The surface covered by the binder is an exposed strand edge and a neighbouring hydrophobic patch on the C-terminal domain of a bacterial electron transfer flavoprotein alpha subunit.

Target sequence: MPGVPELMKIQPPTALDDLRVSFKGYIEPPYGDVDITKVPILVSVGRGLQQRENLVLAEELAAVLGGTVSASRPVVDQGWLPSSRLVGKSGKTVKPKLYLALGISGAPEHIEGMREAELVVAVNTDEMAPIYDIAHFGTAVDALTLLLVLIEKIKATKGD

Starting minibinder: DDDDEFPFDFDEDPTTPDVFRIFNTALYKASPLLSGPRPEHAGVSREEIERLVELAKSNPLIKDVTRRDRGGSEVIRYTYVNGSSVTFFIRYPQ

Predicted starting complex, target first:
Amino acid sequence: MPGVPELMKIQPPTALDDLRVSFKGYIEPPYGDVDITKVPILVSVGRGLQQRENLVLAEELAAVLGGTVSASRPVVDQGWLPSSRLVGKSGKTVKPKLYLALGISGAPEHIEGMREAELVVAVNTDEMAPIYDIAHFGTAVDALTLLLVLIEKIKATKGD
Amino acid sequence: DDDDEFPFDFDEDPTTPDVFRIFNTALYKASPLLSGPRPEHAGVSREEIERLVELAKSNPLIKDVTRRDRGGSEVIRYTYVNGSSVTFFIRYPQ
Repeated sequence: MPGVPELMKIQPPTALDDLRVSFKGYIEPPYGDVDITKVPILVSVGRGLQQRENLVLAEELAAVLGGTVSASRPVVDQGWLPSSRLVGKSGKTVKPKLYLALGISGAPEHIEGMREAELVVAVNTDEMAPIYDIAHFGTAVDALTLLLVLIEKIKATKGD
Repeated sequence: DDDDEFPFDFDEDPTTPDVFRIFNTALYKASPLLSGPRPEHAGVSREEIERLVELAKSNPLIKDVTRRDRGGSEVIRYTYVNGSSVTFFIRYPQ
């Protein structure tokens, strides 16, 4: 696990298996009625999440945080999430307390939809990503690896 | 459960989001730079960053810390003794 020494020490022994078990018992929110413009915490995903199957990790993080998953245009265009979750000029404009951008590069259309969030935190392997121009905090690490660590730590800290 | 864990303590202020505490904990694991007290406002203060950088310079696993400006934010990179690196982007409160 190059690039992040603390992450190199942290290999969750059962993270993926635990998430698969949780996924079997997961109760999804009602379809199409989530208004992401009113959610205080958005876990927003972009193409840096790599595969549709990794959405379950973002959904788990959002559920633990008491927030909702939102998306960049490429994610919606690929059919991973519905257009009701789209952030940007052609989607929703949001001002959450936390906008956690996972694998989002920060195209101008996307930034227009979220730049007024109270706290923008960005995780993207591309150090040149425009999202870092507006993020209050960012780190250039693999979003999937960080996501697994976040979920593990949240569960340990909350006692969930 | 939290006694011998990360120094992440719950704030008595009910308006402080748990996500902020949790995120700070995750950032400790991904970024030693933020292994300090929870920030009061969006972002991390310059004073906090200076303290964390000094801690990083004393960390035997970190062989170098570089810092540069990028259009209103600071880019900080830790280079570890194994050759790997991690990069942080910080926009300080005004």

All structures, and all gains, losses and ties reported here, come from computation rather than measurement. Initially, the binder's third strand pairs with the target backbone from His136 to Ala140, while its first helix rests on the patch. Each variant applies swaps to the working design, the best binder so far.

Q: What happens with L27S/F89I/R91D?

A: The modelled interface deteriorates sharply, with no reliable placement for the binder. Its third-strand Phe89 had packed against target Glu127, Tyr132 and Gly138, and its loop residue Arg91 had hydrogen-bonded to the target's Asp133 backbone. Losing the ring or adding acid near Asp133 could hurt; helical Leu27 had no steady contact.

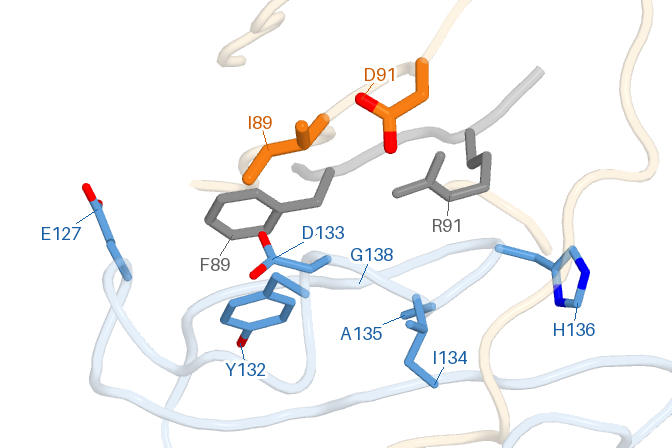
F89I and R91D near target Glu127, Tyr132 and Asp133, with old side chains gray, new ones orange and target residues blue. The close-ups each come from a single predicted structure, whose polar contacts are dashed; only those that persist from model to model count as bonds in the text.

Q: How does D2Y/F89R fare?

A: It is far less likely to bind, by the model, and finds no dependable pose. Binder Asp2 had no stable contact, so suspicion falls on replacing Phe89's flat ring with a flexible, charged chain.

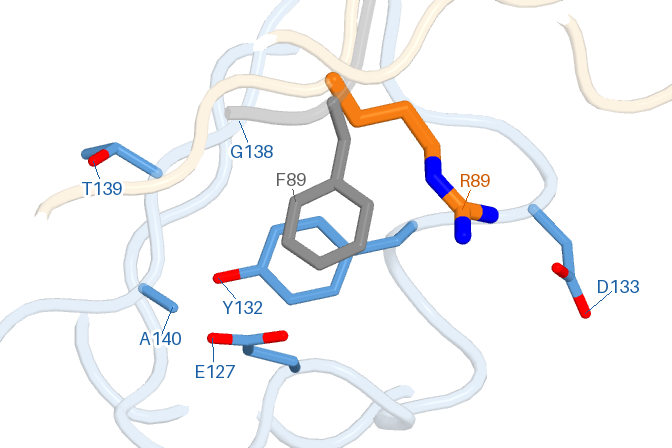
F89R beside target Glu127, Tyr132 and Gly138.

Q: What does F20L/A42L do?

A: The pair is predicted to boost binding and enters the working design. The binder shifts, and its helical Leu20 reaches target Val149, where phenylalanine had no steady contact. In a binder loop, Leu42 trades alanine's contact with target His136 for Glu118 and Leu119. Either leucine could help by burying more nonpolar surface.

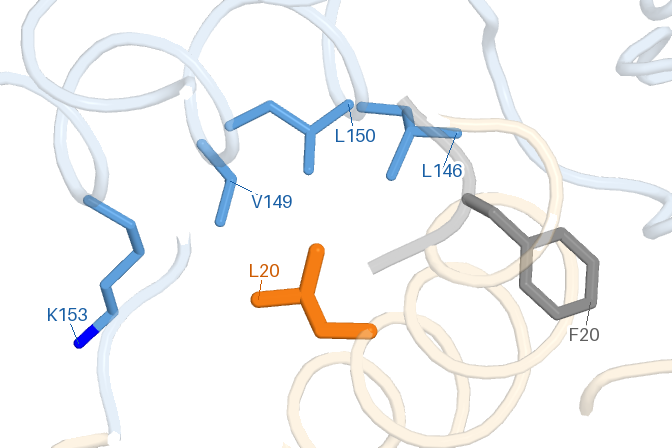
F20L with target Leu146, Val149, Leu150 and Lys153.

Q: What follows from D2P/D9E/I22F?

A: The modelled interface improves, and all three swaps are kept. Binder loop positions 2 and 9 make no lasting contact before or after. Helical Phe22 packs on target Phe137, as isoleucine did, perhaps with a better ring-to-ring fit, although the pose also moves.

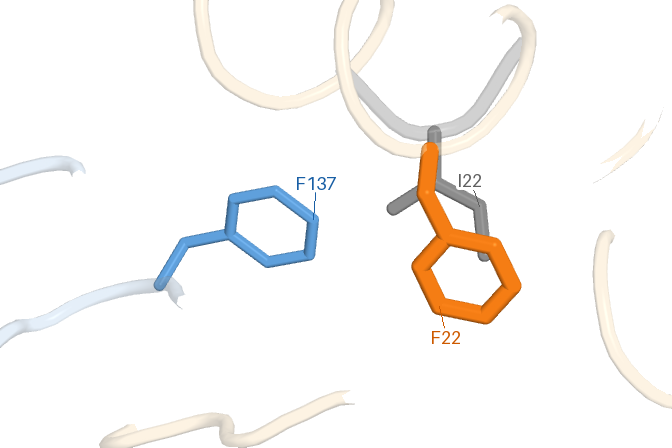
I22F next to target Phe137.

Q: What about L42F/F89Y/I90P?

A: These swaps are predicted to diminish binding greatly, leaving the binder without a credible position. Proline removes a backbone NH and could distort the binder's pairing strand. Tyrosine's hydroxyl may fit poorly near target Tyr132, or Phe42 may crowd target Leu119; the effects cannot be separated.

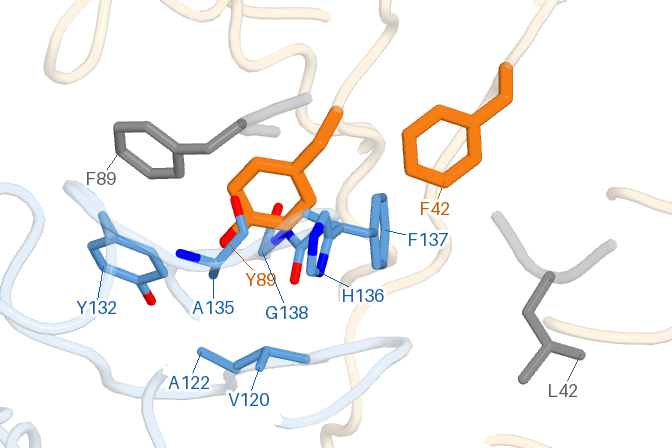
F89Y and L42F around target Tyr132, His136 and Phe137.

Q: How does F22H/I90L compare?

A: Modelled binding falls steeply. Binder His22 only grazes target Phe137, while third-strand Leu90 packs against the ring that Ile90 scarcely reached. That gain may not compensate for a smaller, more polar residue at 22.

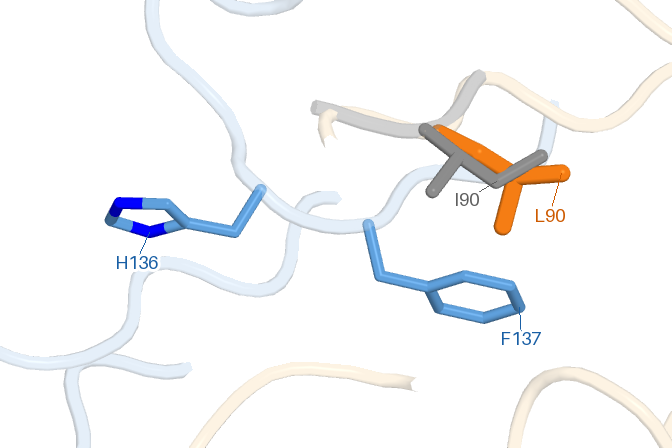
I90L beside target His136 and Phe137.

Q: What is the effect of F23Y/L42A?

A: The modelled interface deteriorates. Binder Tyr23, in the first helix, gains hydrogen bonds to target Thr139 and the Ala122 backbone but loses phenylalanine's packing on Leu100 and Leu150. Binder Ala42 gives up target Lys97 and Leu119. The new bonds apparently do not repay the lost packing.

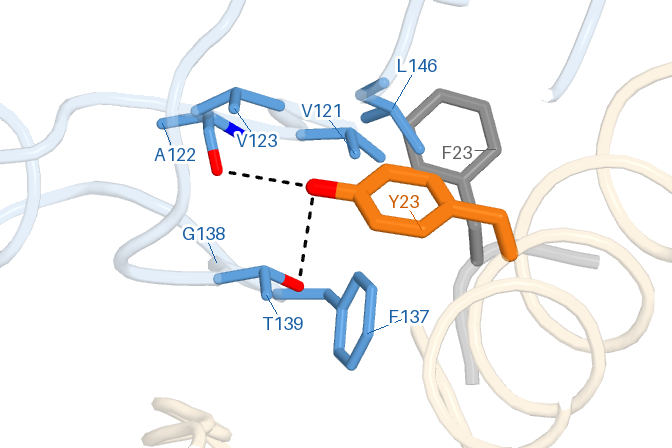
F23Y among target Val121, Ala122, Thr139 and Leu146.

Q: Where does F22I/A26W lead?

A: By the model, it is less likely to bind. Binder Ile22 still touches target Phe137, but helical Trp26 leaves alanine's place against that ring for Leu119 and Val121. Neighbouring binder Leu27 loses target Leu98 and Val121, suggesting that the bulky indole displaces the helix.

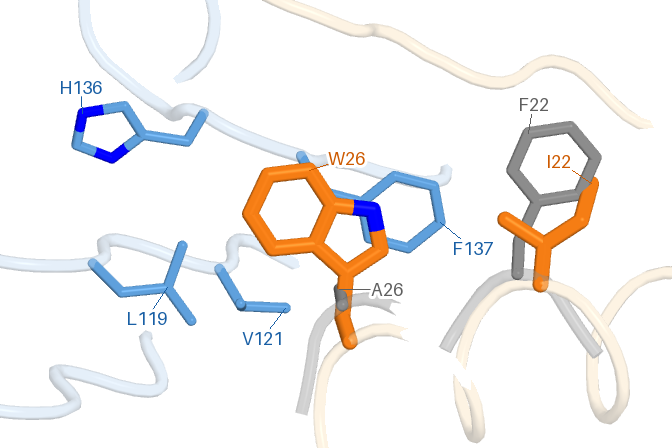
A26W and F22I with target Leu119, Val121 and Phe137.

Q: What comes of L42M/R91A?

A: Predicted binding is essentially unchanged, so the working design stays. Binder Met42 retains only target Leu119. Binder Ala91 loses the hydrogen bond to target Asp133 but preserves packing and backbone pairing with His136, so arginine's side chain seems dispensable here.

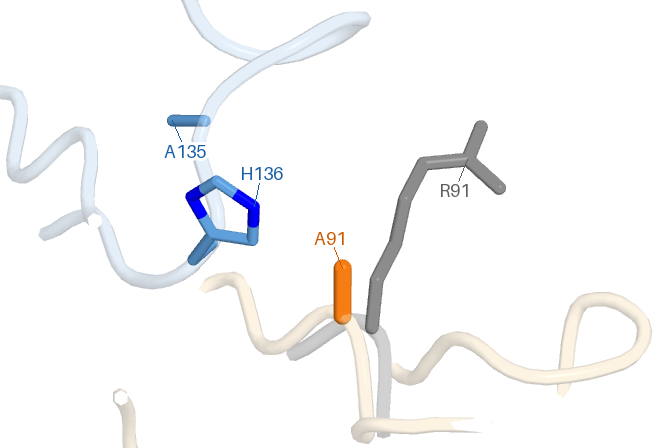
R91A near target Ala135 and His136.

Q: How does D4N/F23H turn out?

A: It is predicted to diminish binding. Binder loop position 4 remains without steady contact. Binder His23 hydrogen-bonds to target Thr139 but abandons Leu100, Val121, Val123 and Leu150. As with tyrosine, a polar group appears ill suited to this greasy hollow.

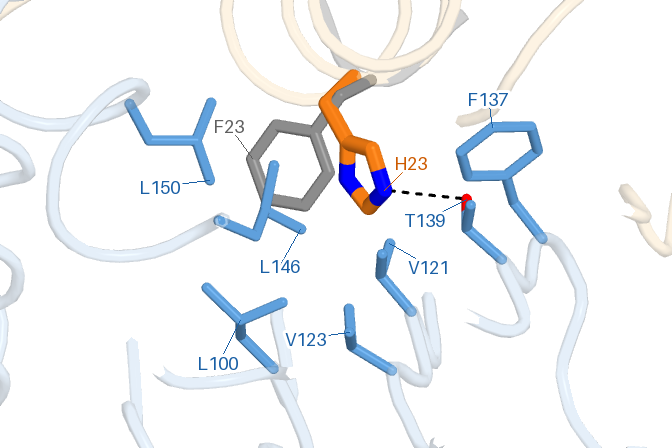
F23H among target Leu100, Val121, Thr139 and Leu150.

Q: What happens with F6L/R70E/F88R?

A: The modelled interface deteriorates severely, and no trustworthy pose emerges. Binder loop residue Phe6 had packed on target Lys153. In the binder's first strand, glutamate replaces Arg70's salt bridge to target Asp133 with possible repulsion. In its third, Arg88 brings charge where phenylalanine covered target Phe137 and Thr139. Any of these could contribute.

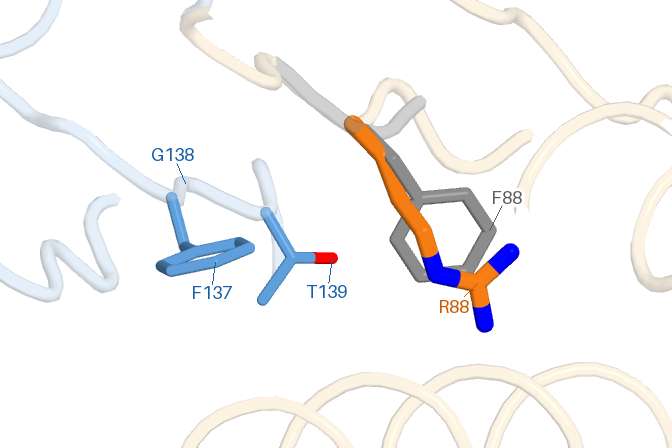
F88R beside target Phe137, Gly138 and Thr139.

Q: What does E5A/F23L do?

A: The binder becomes more likely to bind, by the model, and both swaps join the working design. Its loop position 5 has no steady contact either way. Its Leu23 keeps target Leu146 and Leu150 but drops Leu100, Val121 and Val123. These losses do not explain the gain; perhaps a smaller nonpolar residue lets the helix settle better.

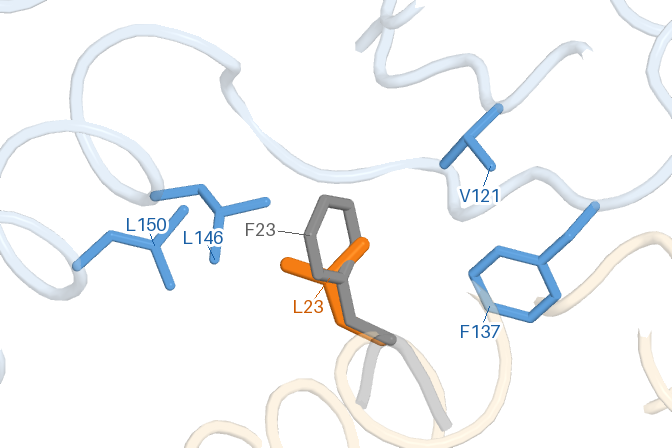
F23L with target Val121, Phe137, Leu146 and Leu150.

Q: How does I90L/R91K fare?

A: Modelled binding declines. Both binder residues keep their partners, target Phe137 for position 90 and Asp133 and His136 for 91, so the local contacts offer no explanation. The pose shifts, however, separating binder Leu27 from target Val121 and binder Leu42 from target Lys97.

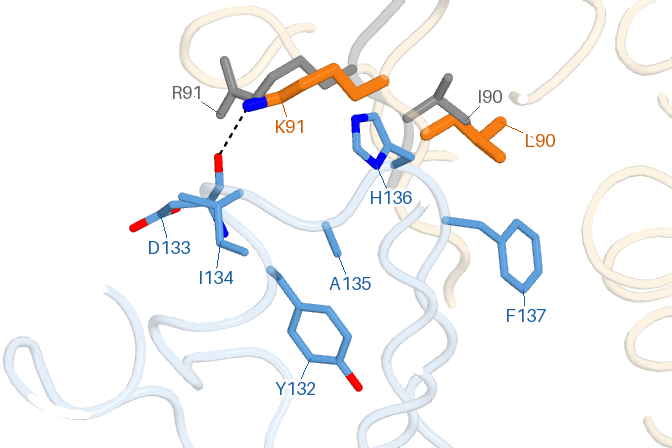
R91K and I90L near target Asp133, His136 and Phe137.

Q: What about P32I/S35Q/F89M?

A: A large loss of binding is predicted. Neither new loop residue, binder Ile32 or Gln35, holds a target contact. Binder Met89 keeps its backbone bond to target Gly138 and gains Thr139 but loses Glu127, while binder Leu42 slips off target Leu119. A flexible chain may anchor the strand less well than a ring.

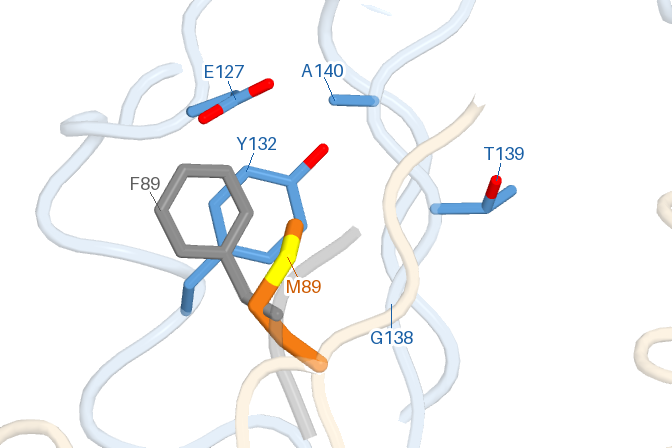
F89M with target Glu127, Tyr132, Gly138 and Thr139.

Q: What follows from T25M/R91K?

A: The modelled interface deteriorates. Binder helix position 25 has no stable contact before or after, and binder Lys91 keeps arginine's contacts while adding target Ile134. The contacts leave this decline unexplained.

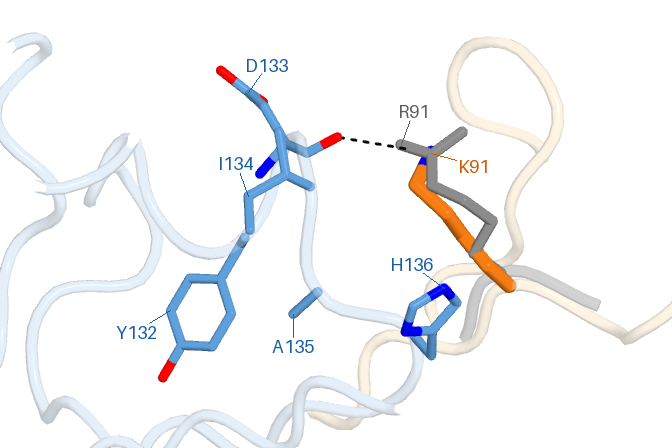
R91K beside target Asp133, Ile134 and His136.

The best design overall carries D2P/E5A/D9E/F20L/I22F/F23L/A42L and is predicted to bind far better than the start.

Final sequence: DPDDAFPFEFDEDPTTPDVLRFLNTALYKASPLLSGPRPEHLGVSREEIERLVELAKSNPLIKDVTRRDRGGSEVIRYTYVNGSSVTFFIRYPQ

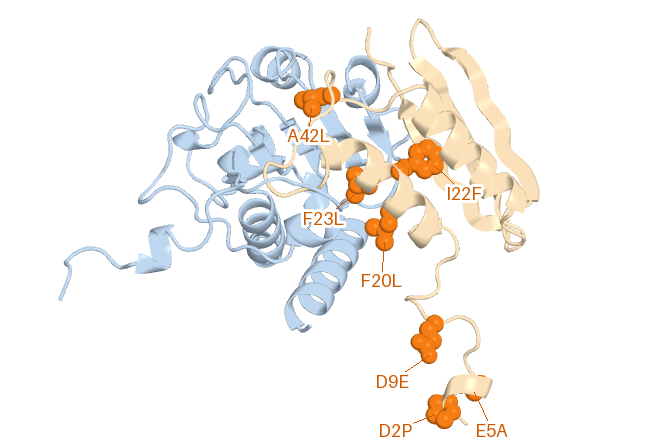
The final complex, with the target pale blue, the binder pale orange and side chains differing from the start as orange spheres.

For this target, the predictions favor a binder strand, residues 87 to 91, paired along target His136 to Ala140. Keep binder Phe88 and Ile90 against target Phe137, and Phe89 against Tyr132: every variant replacing Phe89 fares much worse, though always alongside other swaps. Binder Arg70 and Arg77 suit the target's acidic Asp133 and Glu127. Binder position 91 appears to tolerate alanine, whereas both lysine variants lose ground.

On the binder's helix, the predictions favor leucines at 20, 23 and 27 for target Val149, Leu150 and Val121 respectively, with Phe22 and a small Ala26 against target Phe137. Binder loop residue Leu42 covers target Leu119. They argue against polar rings at binder positions 22 and 23, bulk at 26, charge at 88 or 89, and proline in the pairing strand.